Mutating a nanobody against a WbuC family cupin fold metalloprotein

The surface that the nanobody covered on this WbuC family cupin fold metalloprotein comprised a short helix, the loop leading into it and the C-terminal tail. All structures here were computed, so every effect on binding is a prediction rather than a measurement.

Target: MIWINHAAPGTYVRPHRHPHTFELLLPLRGRFVVLNFDDRGTVTHRAILGETCTVLEMAAGTWHAVLSLDTGGIIFEVKHGGYQPVAADDYAHWAPAEGEPGTTELMAWYAQAQVGDSTFAV

Starting nanobody (VHH): QVQLQESGGGLEQPGGSLRLSCATSGVTFRVPAMGWYRQAPGKQRELVATFIRNGATFYADFVEGRFTISRDNAKNTVYLQMNGLRPEDTAVYYCHALTLKRSEPRRKHYWGQGTQVTVSS

The two are predicted to dock like this:
Amino acid sequence: MIWINHAAPGTYVRPHRHPHTFELLLPLRGRFVVLNFDDRGTVTHRAILGETCTVLEMAAGTWHAVLSLDTGGIIFEVKHGGYQPVAADDYAHWAPAEGEPGTTELMAWYAQAQVGDSTFAV
Amino acid sequence: QVQLQESGGGLEQPGGSLRLSCATSGVTFRVPAMGWYRQAPGKQRELVATFIRNGATFYADFVEGRFTISRDNAKNTVYLQMNGLRPEDTAVYYCHALTLKRSEPRRKHYWGQGTQVTVSS
């Protein structure tokens, strides 16, 4: 179980996947945008936990990002097995690393991105 | 070749105004991010304002409505209108673009040379 408290904007966690477990997400307080991506960084699914859905399950290997929309948001996560760190190849290469310029811009984009949108330059 | 060139910095009094310009070439405005960062002495470079993908804008909280980012697509120029200047706005202001590629390096950052803004009473 992981708890995330966010002032707006929230802490940046690089978009990633969990190849060996599903991930179940449930908002305990506040609303969260959850985006899923294909391998190319195109949005394949968008949900707003705490507004349009209450529980979201993502299959193993799903690329995803989470944005807290409200101050003091708390999100609950369930994964199979114990904690395992994300491997280097399981972070999205198209997204800035933590501490790199561009993370705030990407999080701002999450707030508005819709299915079919991409971060790649054309 | 991507080039970013800033202009419009200078010395101003508190409450004054400046307009920064960034002439761009070799990059389109459809990139993931294009805008302005600043760096004060001894501090980390920080985002001020940017256009993000899909044309929306983002402003750092410290801007507090005083700055406006805009662009002129015909002139390939991004602007930062800075009003209500304060001494804490004193910094070098950098134009920044983030591009993404399908091949390595996947992410590329471009920076201008910087333009000094100094606000003193």

Numbering runs sequentially along each chain, without an antibody scheme. Mutations always refer to the nanobody, and each trial was made on the current lead, initially the starting design.

1. Predicted affinity for F58Y/R102E declined from that of the current lead. In CDR2, Y58 rested against target helix residues T104 and A108, as phenylalanine had. In CDR3, R102E removed a positive charge near the target's R40, but the glutamate found no lasting partner, and nanobody R106 lost contact with target H93. This trial alone could not apportion the decline.

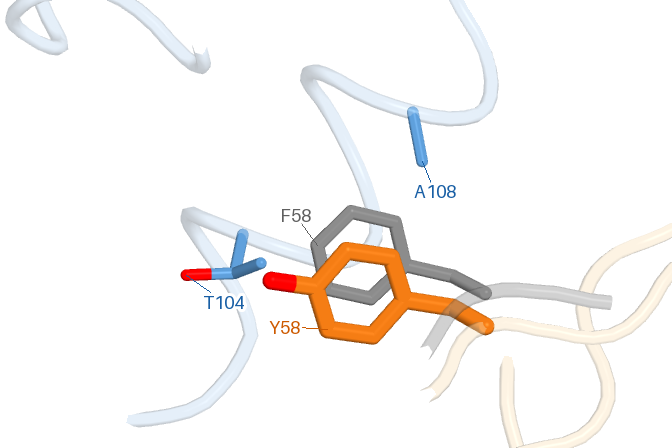
F58Y beside target T104 and A108, with the old side chain gray, the new one orange and target residues blue. The close-ups each come from a single predicted structure, whose polar contacts are dashed; the text counts only contacts that most of the models share.

2. The computed binding call for P32R was a large loss. The CDR1 proline had only grazed target T119, and the variant could not be placed reliably on the target. Replacing a rigid proline with a long, flexible arginine may have unsettled the loop in this setting.

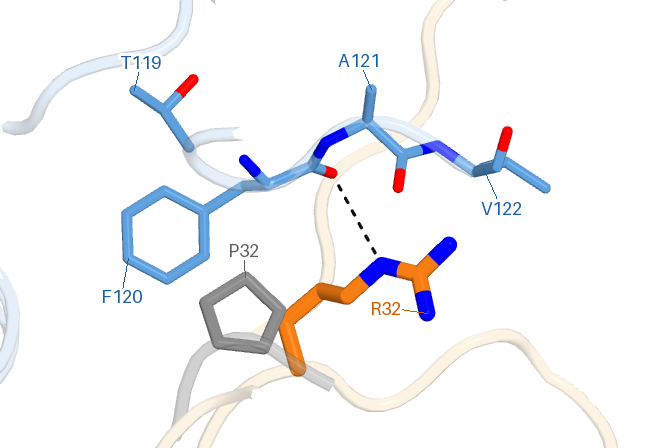
P32R with target T119, F120, A121 and V122.

3. The R30Y variant's modeled grip on the target was much looser than before. R30 in CDR1 had leaned on the target's last residue, V122, and tyrosine gave no dependable complex. That modest contact did not explain so large an effect.

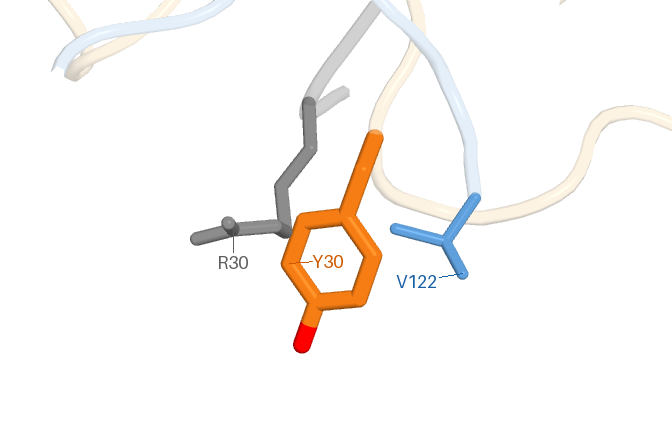
R30Y with target V122.

4. The R107Y variant, set against the current lead, was predicted to be a far weaker binder. Although close to the target's positive R14, this CDR3 arginine had formed a salt bridge with target E100, hydrogen-bonded to the backbone of H93 and A95, and lain along W94, A95 and P96. The variant had no convincing binding arrangement, plausibly because tyrosine could supply neither the charge nor arginine's array of hydrogen-bond donors.

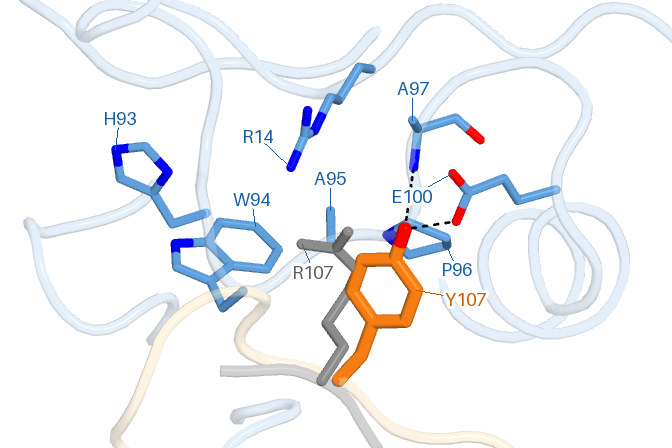
R107Y with target R14, H93 to A97 and E100.

5. For L100E/R106T, the expected affinity fell sharply. In CDR3, L100 had nestled against target T119 and F120, and R106 against H93. The variant's position on the target was uncertain. A carboxylate would probably sit poorly on that largely nonpolar patch, but either mutation could have been responsible.

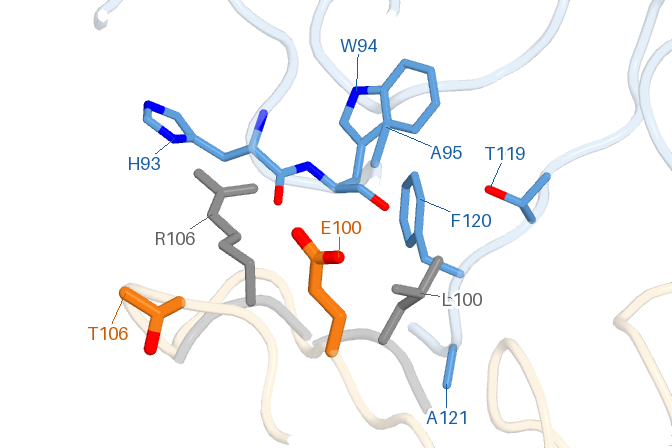
L100E/R106T with target H93 to A95 and T119 to A121.

6. With F58Y applied alone, predicted binding was enhanced, and this variant became the current lead. Tyrosine kept the ring against target T104 and A108, while nanobody R106 lost its contact with target H93 and R107 its contact with W94. The contacts therefore did not explain the gain. The comparison with trial 1 did, however, point to R102E as the cause of that earlier decline.

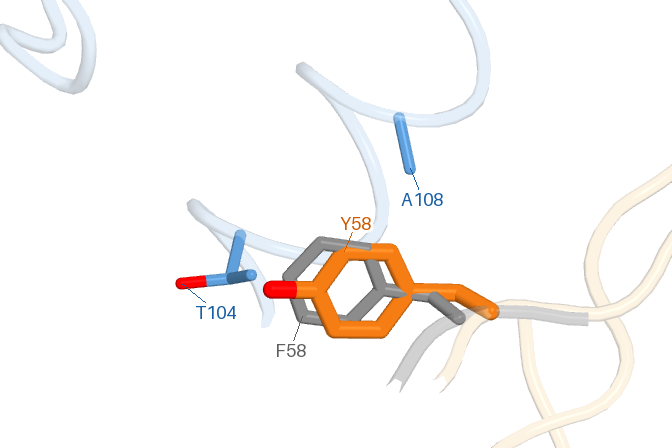
F58Y with target T104 and A108.

7. Predicted affinity for R107F dropped far below that of the current lead. Phenylalanine touched only target P96, giving up the E100 salt bridge and the hydrogen bonds to the H93 and A95 backbone. Nanobody P105 gained contact with target H93, but framework Y37 lost P101 and G102, and CDR2 R53 lost W109. A ring apparently could not replace arginine's polar network.

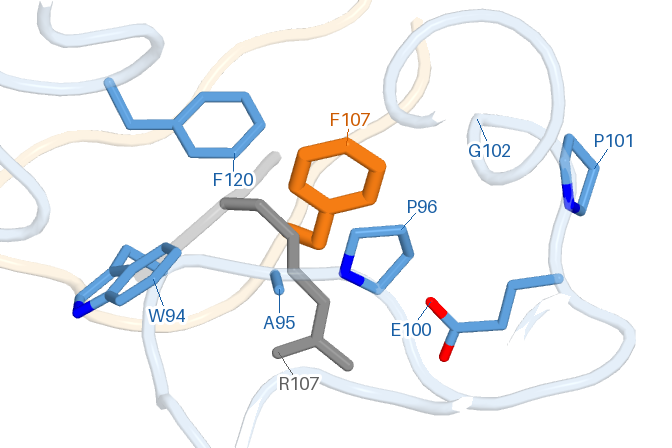
R107F with target W94 to P96, E100 to G102 and F120.

8. The computed call for L98N/R107K was a large loss, and no reliable complex emerged. L98 in CDR3 had only brushed target G102. Lysine preserved the charge of R107 but lacked the flat guanidinium group that can bond to several partners at once. That may have mattered, although L98N prevented a clean attribution.

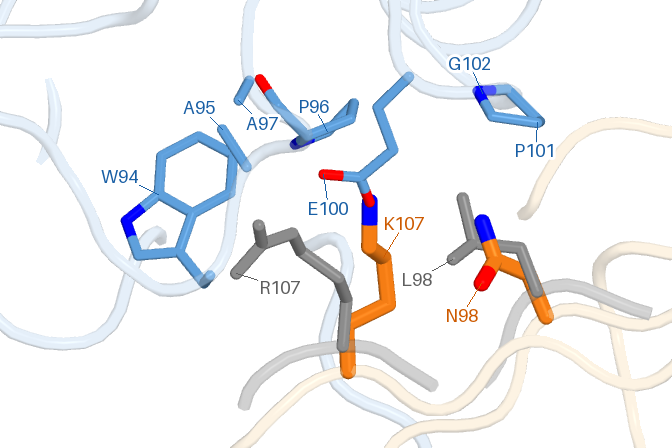
L98N/R107K laid onto the earlier design's pose, with target W94 to A97 and E100 to G102.

9. The H109V variant's modeled hold on the target was far looser. This CDR3 histidine had contacted target E100 and P101, hydrogen-bonding to the former and to the backbone of the latter. Valine kept only a nonpolar contact with P101. Nanobody R107 also lost its bonds to the target's H93 and A95 backbone, and I52 lost contact with E105, suggesting that histidine helped seat the surrounding interface.

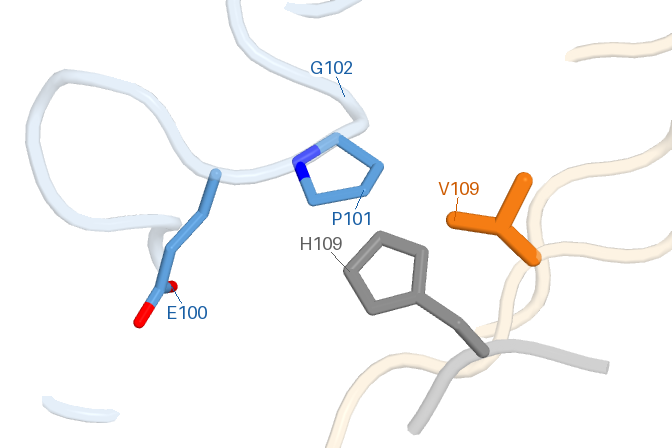
H109V with target E100, P101 and G102.

10. The I52F/L100Y variant was predicted to be a far stronger binder and became the current lead, retaining F58Y. In CDR2, F52 kept isoleucine's contacts with target E105 and W109, though not A108. L100 had by then been lying against target W94 and F120, with a backbone hydrogen bond to A121. Y100 instead lay against H93 and W94, its backbone pairing with F120 and V122. In CDR1, F29 and P32 gained contact with target V122, and A33 traded E105 for F120. Nanobody R53 lost target W109, and H109 lost its bond to the P101 backbone. The larger rings may have helped gather the target's tail against the nanobody, but neither was tested alone.

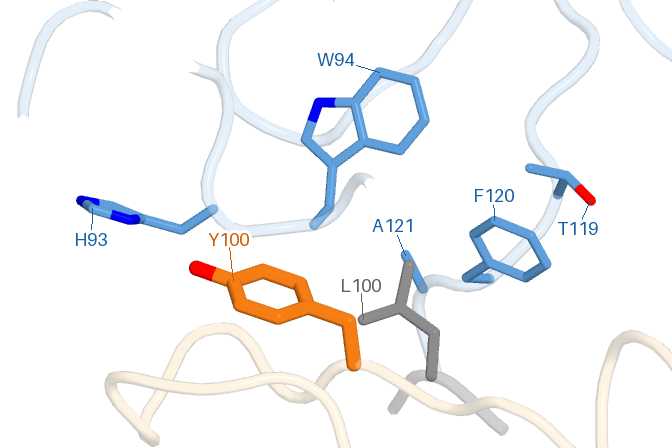
L100Y with target H93, W94 and T119 to A121.

11. For R53S/R107W, expected affinity declined steeply. R53 in CDR2 had hydrogen-bonded to the backbone of target T119 and A121, whereas the short serine made no persistent contact. W107 still covered target A95 and P96 but lost the E100 salt bridge and the bond to the H93 backbone. Nanobody N54 also lost its bond to target Q112. The result matched the earlier aromatic replacements at 107, though both mutations may have contributed.

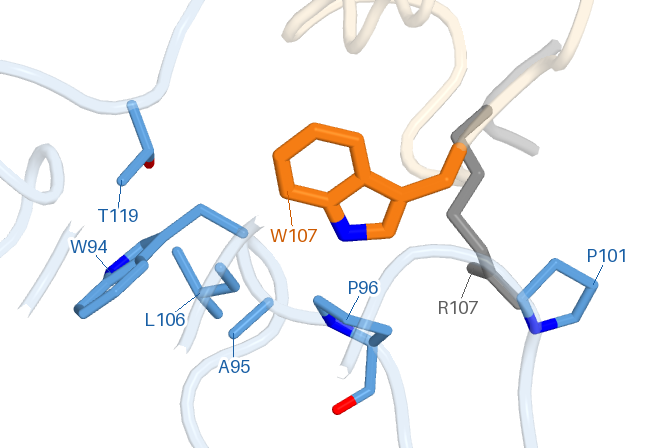
R107W, with the old binder laid onto the new pose, beside target W94 to P96, P101, L106 and T119.

12. With L98Y applied, predicted binding was reduced. Tyrosine kept the contacts that leucine now made with target P96 and F120 and added a hydrogen bond to the W94 backbone, while nanobody H109 regained its bond to P101. However, nanobody F29 and P32 let go of target V122, and Y100 lost its backbone bond with F120. The extra bulk may have nudged the tail aside.

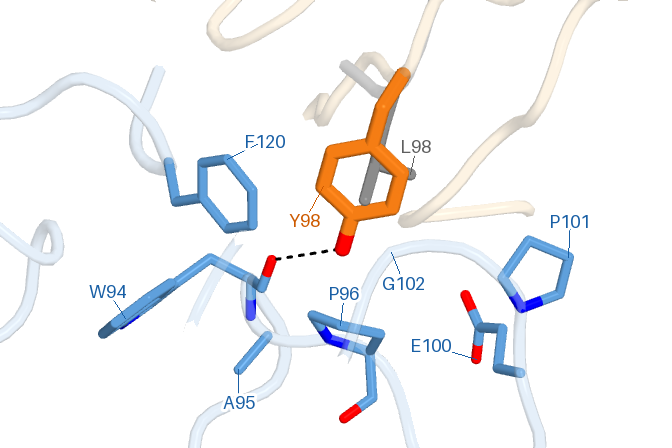
L98Y with target W94 to P96, E100 to G102 and F120.

13. Predicted affinity for F29M/R30H fell far short of the current lead's. In CDR1, F29 had rested on target V122 and R30 had skimmed it, but neither replacement held a contact. Nanobody P32 also lost target V122, A33 lost F120 and L98 lost P96. CDR1 seemed to have loosened from the tail, which new contacts from R53 to target S118 and R107 to W94 did not offset.

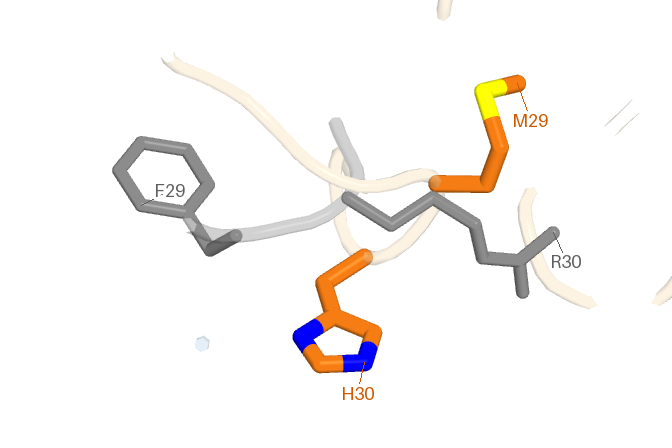
F29M/R30H, with the old binder laid onto the new pose and no target residue close enough to draw.

14. The computed call for P32R, this time on the lead from trial 10, was a large loss. Proline had been tucked against target T119, F120 and V122, and the arginine variant could not be positioned with confidence. Losing that compact contact may have added to any disturbance of CDR1.

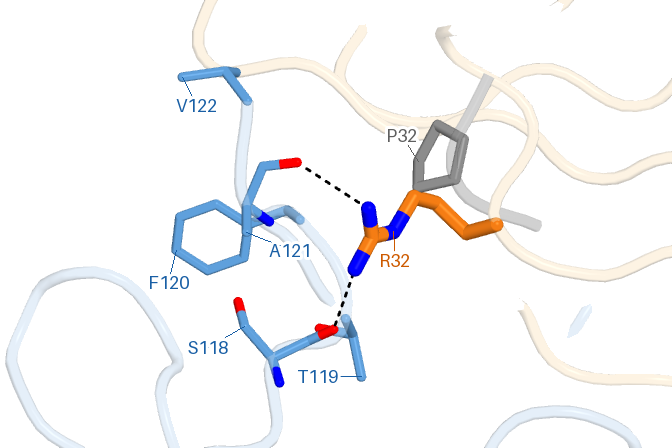
P32R with target S118 to V122.

15. The P32R/P105R variant's modeled grip was tighter than before, making it the current lead. R32 lay against target F120 and hydrogen-bonded to the V122 backbone. In CDR3, where proline had scarcely reached target H93, R105 contacted and hydrogen-bonded to it. Nanobody F52 gained target F120, R53 shifted its backbone partner from A121 to V122, N54 exchanged Q112 for T119, and F29 lost V122. Adding P105R thus reversed the outcome of trial 14, perhaps by steadying an arrangement that accommodated R32. Its effect without P32R remained untested.

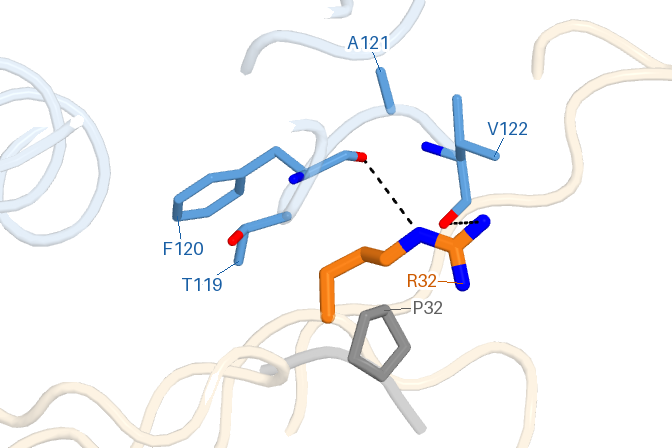
P32R with target T119, F120, A121 and V122.

The best design overall carried P32R/I52F/F58Y/L100Y/P105R. It had a confidently modeled interface and was predicted to bind far better than the starting nanobody.

Final nanobody: QVQLQESGGGLEQPGGSLRLSCATSGVTFRVRAMGWYRQAPGKQRELVATFFRNGATYYADFVEGRFTISRDNAKNTVYLQMNGLRPEDTAVYYCHALTYKRSERRRKHYWGQGTQVTVSS

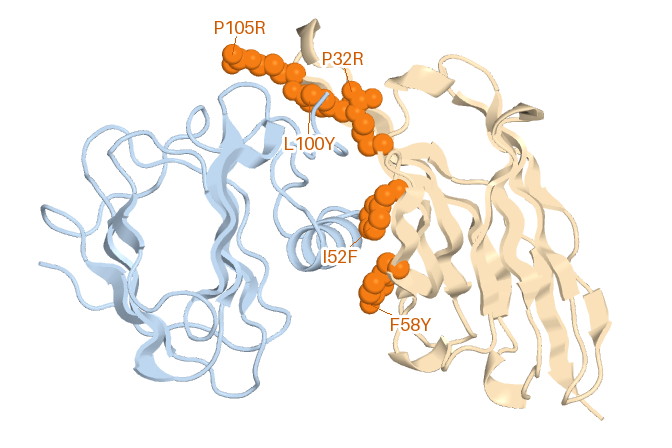
The whole final complex, with the target pale blue, the nanobody pale orange and side chains that differ from the start as orange spheres.

On the target's H93 to P101 loop, the predictions favored arginine at nanobody position 107 and histidine at 109, both engaging target E100 and nearby backbone. They also favored tyrosine at 100, against target H93 and W94, introduced together with phenylalanine at 52. On the helix, that phenylalanine covered E105, W109 and Q112, and tyrosine at 58 covered T104 and A108. Framework Y37, never varied, hydrogen-bonded to target E105.

At the target's tail, the predictions favored leucine over tyrosine at nanobody position 98, beside F120, and arginine at 32 only when accompanied by arginine at 105. They favored keeping nanobody F29, R30 and R53, although F29 and R53 were changed only in pairs. They argued against aromatic rings at 107, valine at 109, tyrosine at 30 and glutamate at 102, even with the target's R40 nearby. The paired mutations that included lysine at 107 or glutamate at 100 were also disfavored.